Designing a nanobody against a Tessaracoccus YlxR family protein

Target, the YlxR family protein: MPQRRCIGCCQSDEQSSLVRLVRRDGVVIEATAPRLDGRGAYLHPECARIVLERKAIPRAFRGAEPSAELGHLLQAMSE

Starting nanobody, numbered sequentially along the chain: QVQLVETGGGLVQAGGSLRLSCVASGGSLSIKAVGWFRQAPGKERDFVAGINKSGGSTYYQDSVKGRFTISRDNAKNTVYLQMNSLKPEDTAVYYCKALLKSYSDGVGFRFVWGRGTLVTVSS

The two are predicted to dock like this:
Amino acid sequence: MPQRRCIGCCQSDEQSSLVRLVRRDGVVIEATAPRLDGRGAYLHPECARIVLERKAIPRAFRGAEPSAELGHLLQAMSE
Amino acid sequence: QVQLVETGGGLVQAGGSLRLSCVASGGSLSIKAVGWFRQAPGKERDFVAGINKSGGSTYYQDSVKGRFTISRDNAKNTVYLQMNSLKPEDTAVYYCKALLKSYSDGVGFRFVWGRGTLVTVSS
Repeated sequence: MPQRRCIGCCQSDEQSSLVRLVRRDGVVIEATAPRLDGRGAYLHPECARIVLERKAIPRAFRGAEPSAELGHLLQAMSE
Repeated sequence: QVQLVETGGGLVQAGGSLRLSCVASGGSLSIKAVGWFRQAPGKERDFVAGINKSGGSTYYQDSVKGRFTISRDNAKNTVYLQMNSLKPEDTAVYYCKALLKSYSDGVGFRFVWGRGTLVTVSS
């Protein structure tokens, strides 16, 4: 089982417990399944609030921001 | 195994209404976050509406705001999209996408896409 570090809490976990993000067309999108090519960053769903508050996604992707749909998804996960 | 199924699509006249349902199944499940998306022929899949875990916050693309309503029934693991005042440009395959927590198979959290349901709005 692959281990990946969450960009929110910085703890490692099984990839099956994490949301995968990639950069596409200048924005960051969710790409957990199917897995798209490219360097991935990962987060626990429970860490969505911290990820948004700390701007962890632009930090992980050289300044790229979430797409509108990813932004809505992160907001929904953070409730 | 965990799956997500849309129902309620069909052919409808412009101005009409349809209610789509998205039901999660495949063991002991909890739906966390849900969005509806649509893909018209020859176009990319586009966001339509989203709802948070508690149901207290909803989000809509501007073109459907005021006409579509997303809601959820957590007891039934079901999310709905009520589509009113339908227009020919709403013609598309509608997909739900949900973050699910499975308690029964060791997989944990995962995003699942539904298989889609076709909505055709004739003029």

Nothing here has been measured: all structures and effects on binding are a model's predictions.

1. The first mutant is L99D, made on the starting nanobody, which is the template until something improves on it. Binder Leu99, in CDR3, packs against target Pro45 and Met77. The swap is predicted to weaken binding. The model cannot place the mutant reliably, probably because a charged aspartate is costly to bury against nonpolar side chains.

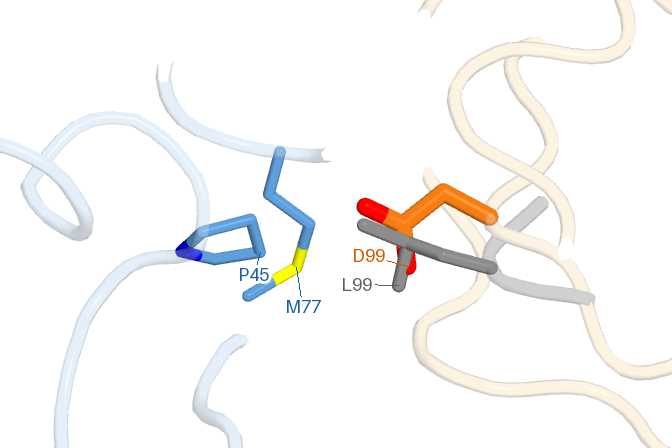
L99D near target Pro45 and Met77, with the old side chain in gray, the new one in orange and target residues in blue. Here and below, any dashes link polar atoms that lie close in one sampled model; the discussion ignores those that don't recur across predictions.

2. F111W changes a CDR3 phenylalanine that lies against target Val19, Glu30 and Leu73. This mutant is expected to be a weaker binder, and its position on the target is uncertain. Tryptophan is still aromatic, so its larger ring may simply exceed the space available.

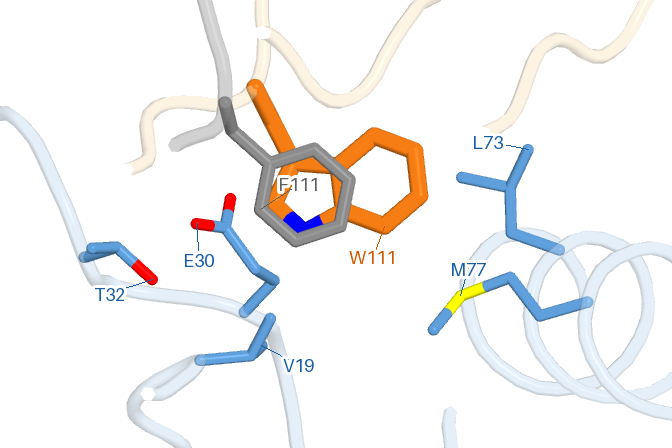
F111W with target Val19, Glu30, Thr32, Leu73 and Met77.

3. S54Y/Y59F alters CDR2, where Ser54 hydrogen-bonds to target Glu79 and Tyr59 rests on target Gln75. The pair is predicted to be neutral, and the template stays. Tyr54 packs against Glu79 in place of the hydrogen bond, while Phe59 touches Gln75 and Ala76. Either both swaps matter little or their effects cancel.

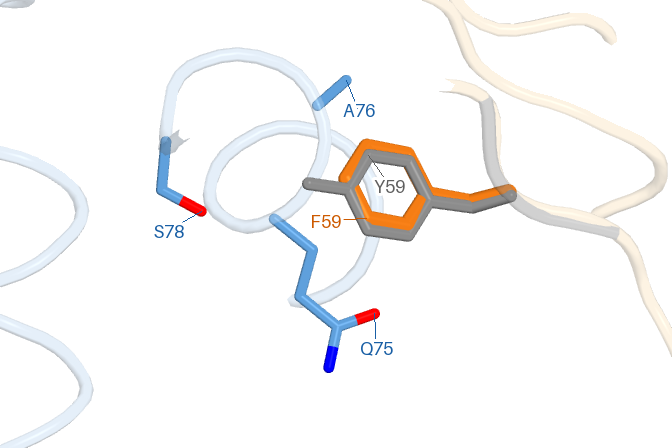
Y59F with target Gln75, Ala76 and Ser78, the old binder overlaid on the new pose.

4. L99G/F109M replaces two CDR3 residues that meet target Pro45, with Leu99 also reaching Met77. Together the swaps are computed to be unfavorable, and no dependable complex emerges. Glycine removes a side chain and methionine trades a flat ring for a flexible chain, so lost packing is plausible, though neither swap can be singled out.

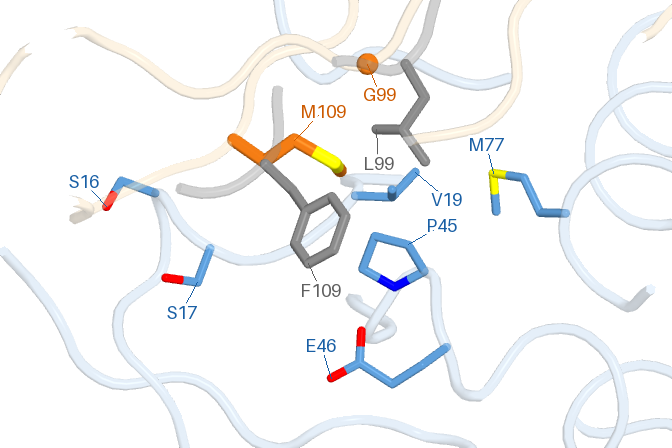
L99G/F109M with target Val19, Pro45, Met77 and nearby residues.

5. F109R changes only the binder ring that sits on target Pro45. It is expected to reduce affinity, and the model settles on no clear binding mode. Aromatic rings stack well on proline, and a flexible, charged arginine is probably a poor substitute.

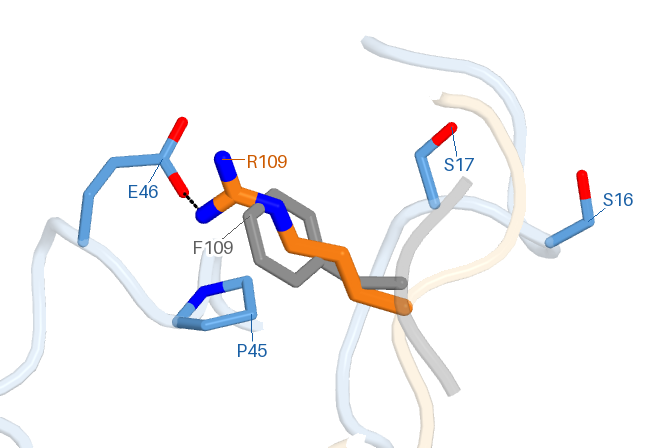
F109R with target Ser16, Ser17, Pro45 and Glu46.

6. In I51F/F111P, the CDR2 isoleucine only grazes target Ala76, whereas Phe111 packs on target Val19, Glu30 and Leu73. The mutant is predicted to be a weaker binder, with no trustworthy placement. Proline cannot fill the ring's space and may distort the backbone, but the added bulk at position 51 could also contribute.

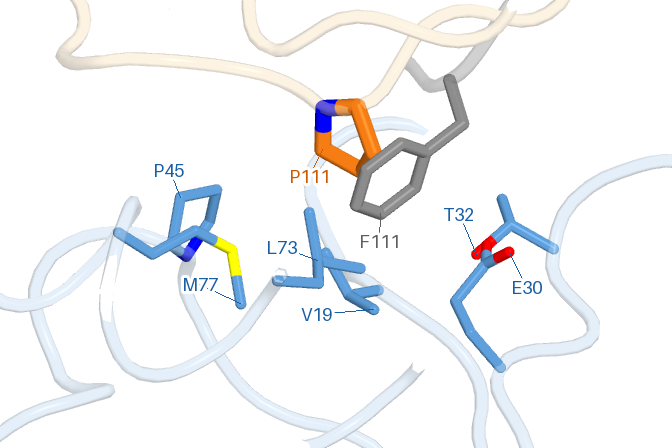
F111P with target Val19, Glu30, Leu73, Met77 and nearby residues.

7. K97R replaces the CDR3 lysine that forms a salt bridge with target Glu30. The swap is predicted to be deleterious and leaves the docking uncertain. The positive charge is preserved, which suggests that shape matters too: arginine's broad guanidinium group may not fit where lysine's small amino group does.

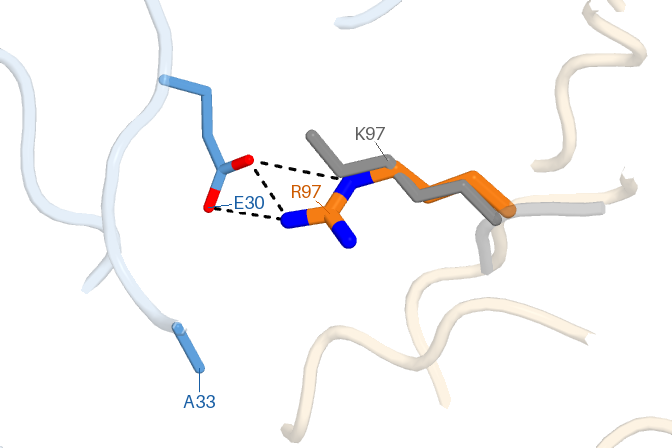
K97R with target Glu30 and Ala33.

8. L99P returns to the binder leucine that touches target Pro45 and Met77. It is computed to be unfavorable, without a reliable model of the complex. Proline is nonpolar but short, and it restricts the backbone. As with aspartate, the likely cost is losing leucine's fit against this patch.

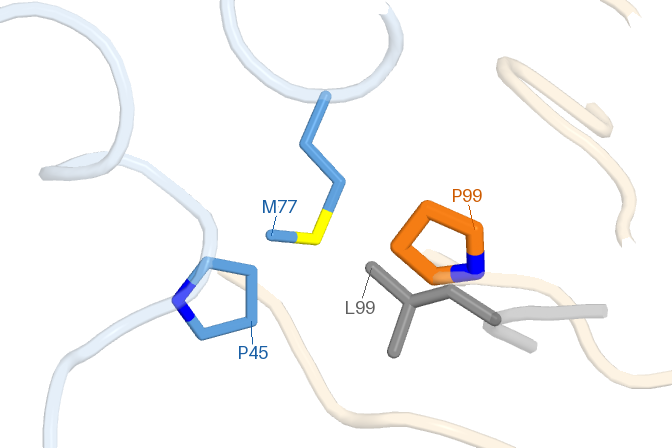
L99P with target Pro45 and Met77.

9. G108N/R110P changes two CDR3 residues that have no consistent contact with the target. Affinity is expected to stay about the same, so neither swap is kept. The binder shifts: Asn108 hydrogen-bonds to target Glu46, Pro110 packs on target Ser17 and Leu18, and framework Phe47 meets target Glu69. Binder Phe109, however, leaves Pro45, which may offset the gains.

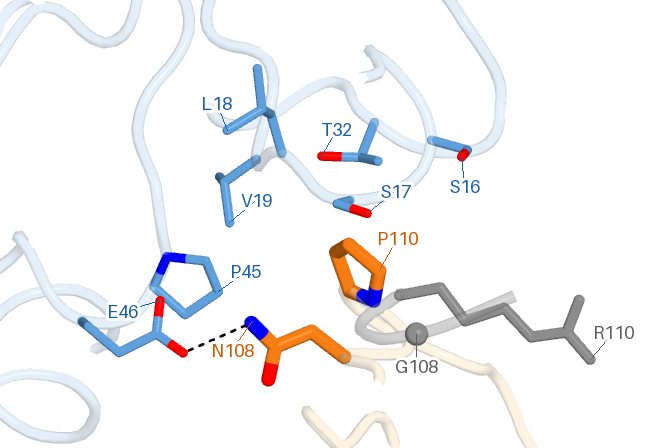
G108N/R110P with target Ser17, Leu18, Pro45, Glu46 and nearby residues.

10. S54I/F111W removes the binder hydroxyl that bonds to target Glu79 and enlarges the ring lying on target Val19, Glu30 and Leu73. The combination is predicted to weaken binding, and its placement is unreliable. F111W was already unfavorable in prediction by itself, so this says little about isoleucine at position 54.

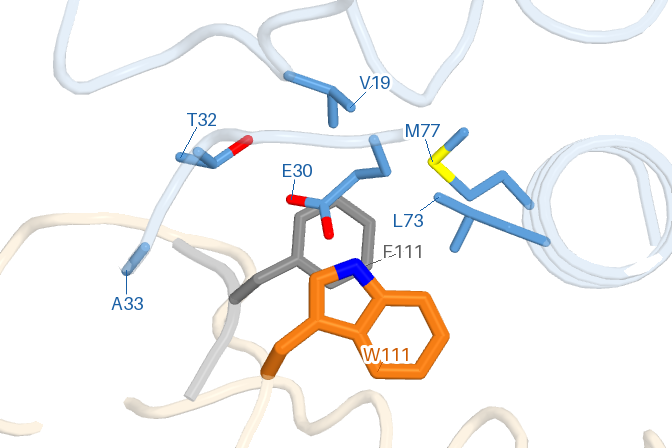
F111W with target Val19, Glu30, Leu73, Met77 and nearby residues.

11. L99K/F109G alters the binder leucine on target Pro45 and Met77 and the phenylalanine that shares Pro45. A weaker binder is expected, and the model finds no convincing arrangement. One swap brings charge to a nonpolar patch and the other deletes a ring, so either could be responsible.

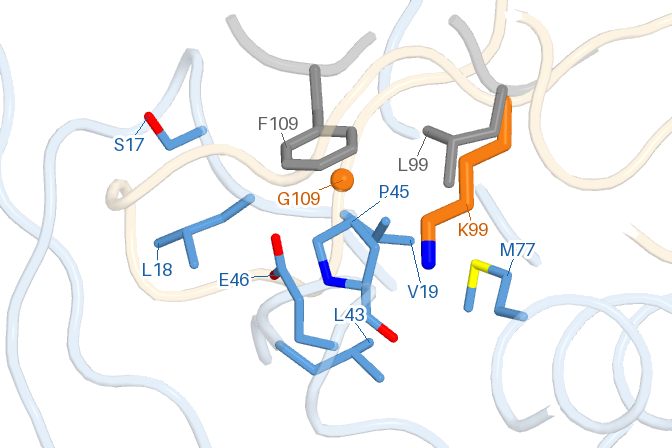
L99K/F109G overlaid on the template's pose, with target Val19, Pro45, Met77 and nearby residues.

12. I51Q changes only the CDR2 residue that brushes target Ala76. It is expected to reduce affinity, again with an uncertain complex. So light a contact does not explain the result. In nanobodies this isoleucine usually points into the fold, so glutamine may unsettle the support for CDR2.

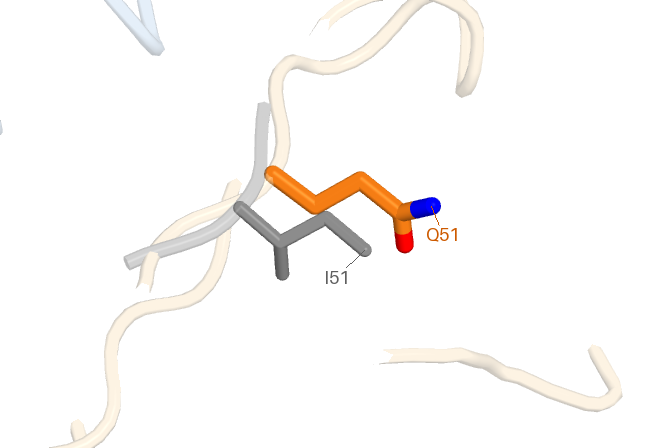
I51Q, with no target residue close enough to be drawn.

13. Y103T/R110Q replaces two CDR3 residues, neither of which touches the target consistently. The pair is predicted to strengthen binding, and this mutant becomes the template. The new side chains make no regular target contact either, but the binder moves. Its Phe47 goes from target His72 to Glu69, Asn52 stops packing on target Glu79, and Leu99 leaves target Pro45. These changes do not explain the gain. An effect on loop shape or charge is possible, and it cannot be assigned to one swap.

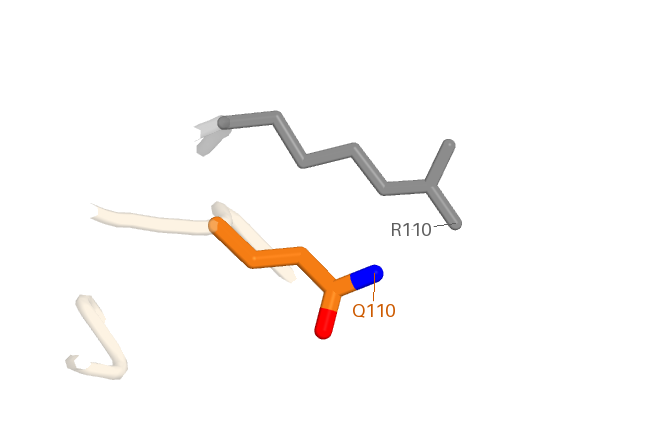
R110Q, with no target residue near enough to appear.

14. F109W, made on the new template, enlarges the CDR3 ring that contacts target Pro45. It is predicted to be deleterious and is dropped. Yet Trp109 packs on target Ser17, Leu18, Val19 and Pro45, with a backbone hydrogen bond to Thr32. As the binder shifts, its Phe37, Phe47 and Asn52 also pick up target Leu73, His72 and Glu79, respectively. The contacts do not account for the loss, a reminder that touching more of the target need not mean a better fit.

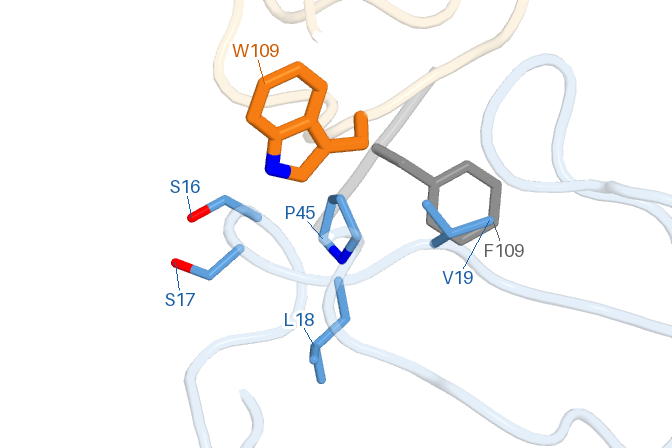
F109W with target Ser17, Leu18, Val19 and Pro45, the old binder overlaid on the new pose.

15. K32N shortens a CDR1 lysine that makes only glancing contact with target Ala76. It is expected to enhance affinity greatly and is carried forward in the template. Asn32 itself only skims target Pro45 and Met77, but the binder repositions. Its Ala33 now packs on target Ala76 and Met77, and framework Phe37 on target Leu73, while Phe47 leaves Glu69. Removing a long, charged side chain probably lets the binder settle against the nonpolar face of this target helix.

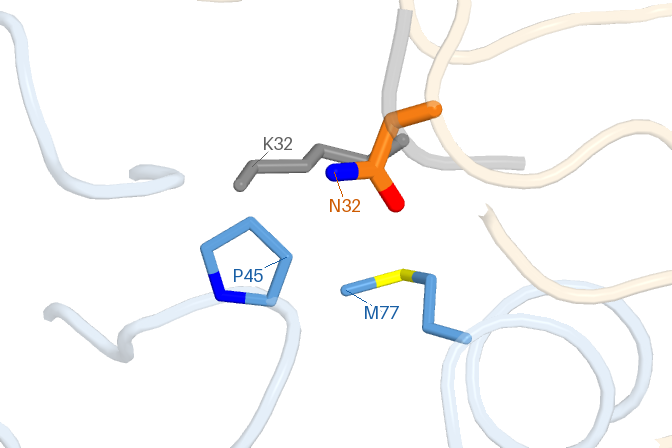
K32N with target Pro45 and Met77, the old binder overlaid on the new pose.

16. Y59R replaces the CDR2 tyrosine, which in this template lies against target His72 and Gln75. The swap is computed to be favorable and joins the template. Arg59 hydrogen-bonds to His72 and packs on Gln75 and Glu79. Binder Ser57 gains packing and a hydrogen bond with Glu79, and the bond from binder Asn52 moves to that residue's backbone. A long, positive hydrogen-bond donor plausibly suits this polar, acidic end of the target better than a ring does.

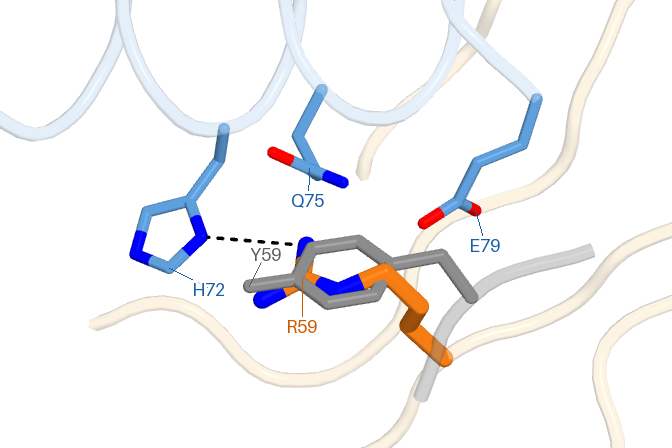
Y59R with target His72, Gln75 and Glu79.

17. A33V/L99H changes binder Ala33, in CDR1, which sits on target Ala76 and Met77, and Leu99, which now contacts target Val19, Pro45 and Met77. The mutant is expected to be a much weaker binder and cannot be placed with confidence. Valine may crowd a close contact, and histidine brings a polar ring to a nonpolar patch. Their separate effects are unknown.

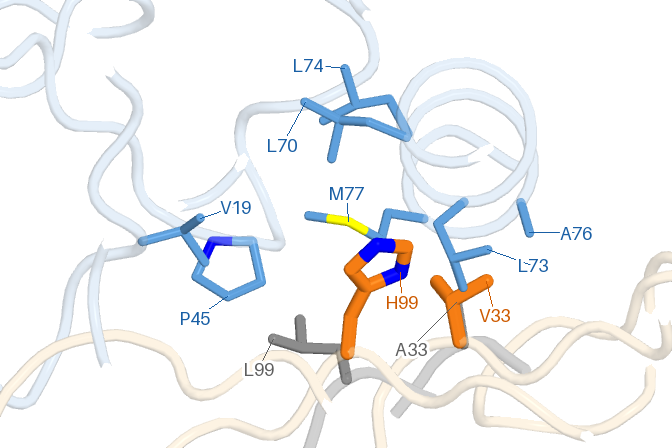
A33V/L99H overlaid on the template's pose, with target Val19, Pro45, Ala76, Met77 and nearby residues.

18. V107I adds a carbon to a CDR3 valine that lightly touches target Ser16, Thr32 and Ala33. The swap is predicted to be neutral and is not retained. Ile107 packs against the target's Ala33, but this small contact on a loop seems to add little.

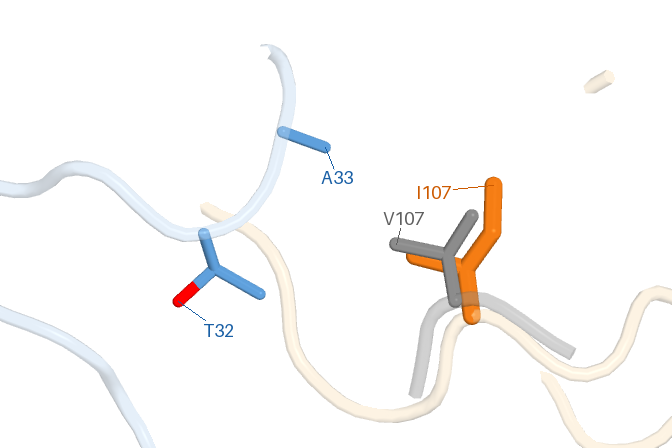
V107I with target Thr32 and Ala33.

19. V34Y replaces a CDR1 valine that just reaches target Leu73. It is predicted to weaken binding severely, so the template stands. Tyr34 makes a backbone hydrogen bond with target His72, and the binder shifts, with Phe47 meeting target Ala68 and Glu69 and Asn52 bonding to Glu79. Meanwhile binder Ala33 loses Ala76 and Met77, and Phe37 loses Leu73. These are the contacts that arrived with K32N, which suggests that the bulky tyrosine disrupts a seating worth more than the new contacts.

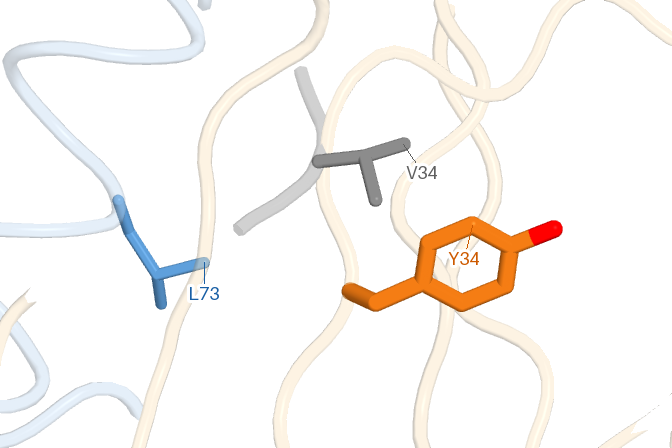
V34Y with target Leu73.

The best design is mutant 16, which carries K32N/Y59R/Y103T/R110Q. It is expected to be a far stronger binder than the starting nanobody, and its interface is modelled with confidence.

Final nanobody: QVQLVETGGGLVQAGGSLRLSCVASGGSLSINAVGWFRQAPGKERDFVAGINKSGGSTRYQDSVKGRFTISRDNAKNTVYLQMNSLKPEDTAVYYCKALLKSTSDGVGFQFVWGRGTLVTVSS

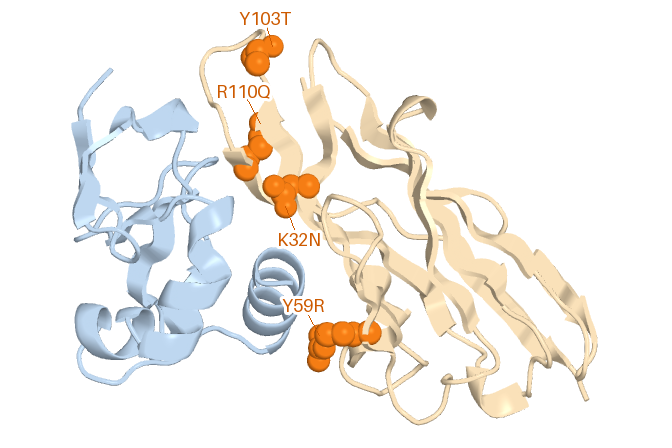
The final complex, with the target in pale blue, the binder in pale orange and the side chains that differ from the start as orange spheres.

The predictions favor close nonpolar packing on target Val19, Pro45 and the helix face bearing Leu70, Leu73, Ala76 and Met77. On the binder, that means leucine at 99 and phenylalanine at 109 and 111, together with the small Ala33 against target Ala76 and Met77. Framework residues complete the surface: Phe37 lies on target Glu69, His72 and Leu73, Phe47 on His72, and Trp113 on Glu69.

For the polar contacts, the predictions favor lysine at binder position 97 to pair with target Glu30, and arginine at 59 alongside Asn52 and Ser57 to engage target His72, Gln75 and Glu79. They also prefer short, neutral asparagine to lysine at 32, and the pair Thr103 and Gln110, which was only tried together. In the final model Gln110 packs on the target's Ala33.

The predictions argue against charge at binder positions 99 and 109, proline at 99, tryptophan at 109 or 111, arginine at 97, glutamine at 51 and tyrosine at 34. New contacts are best judged by what they displace, since the largest predicted gain comes with better seating on the target helix and one of the largest losses comes with giving it up.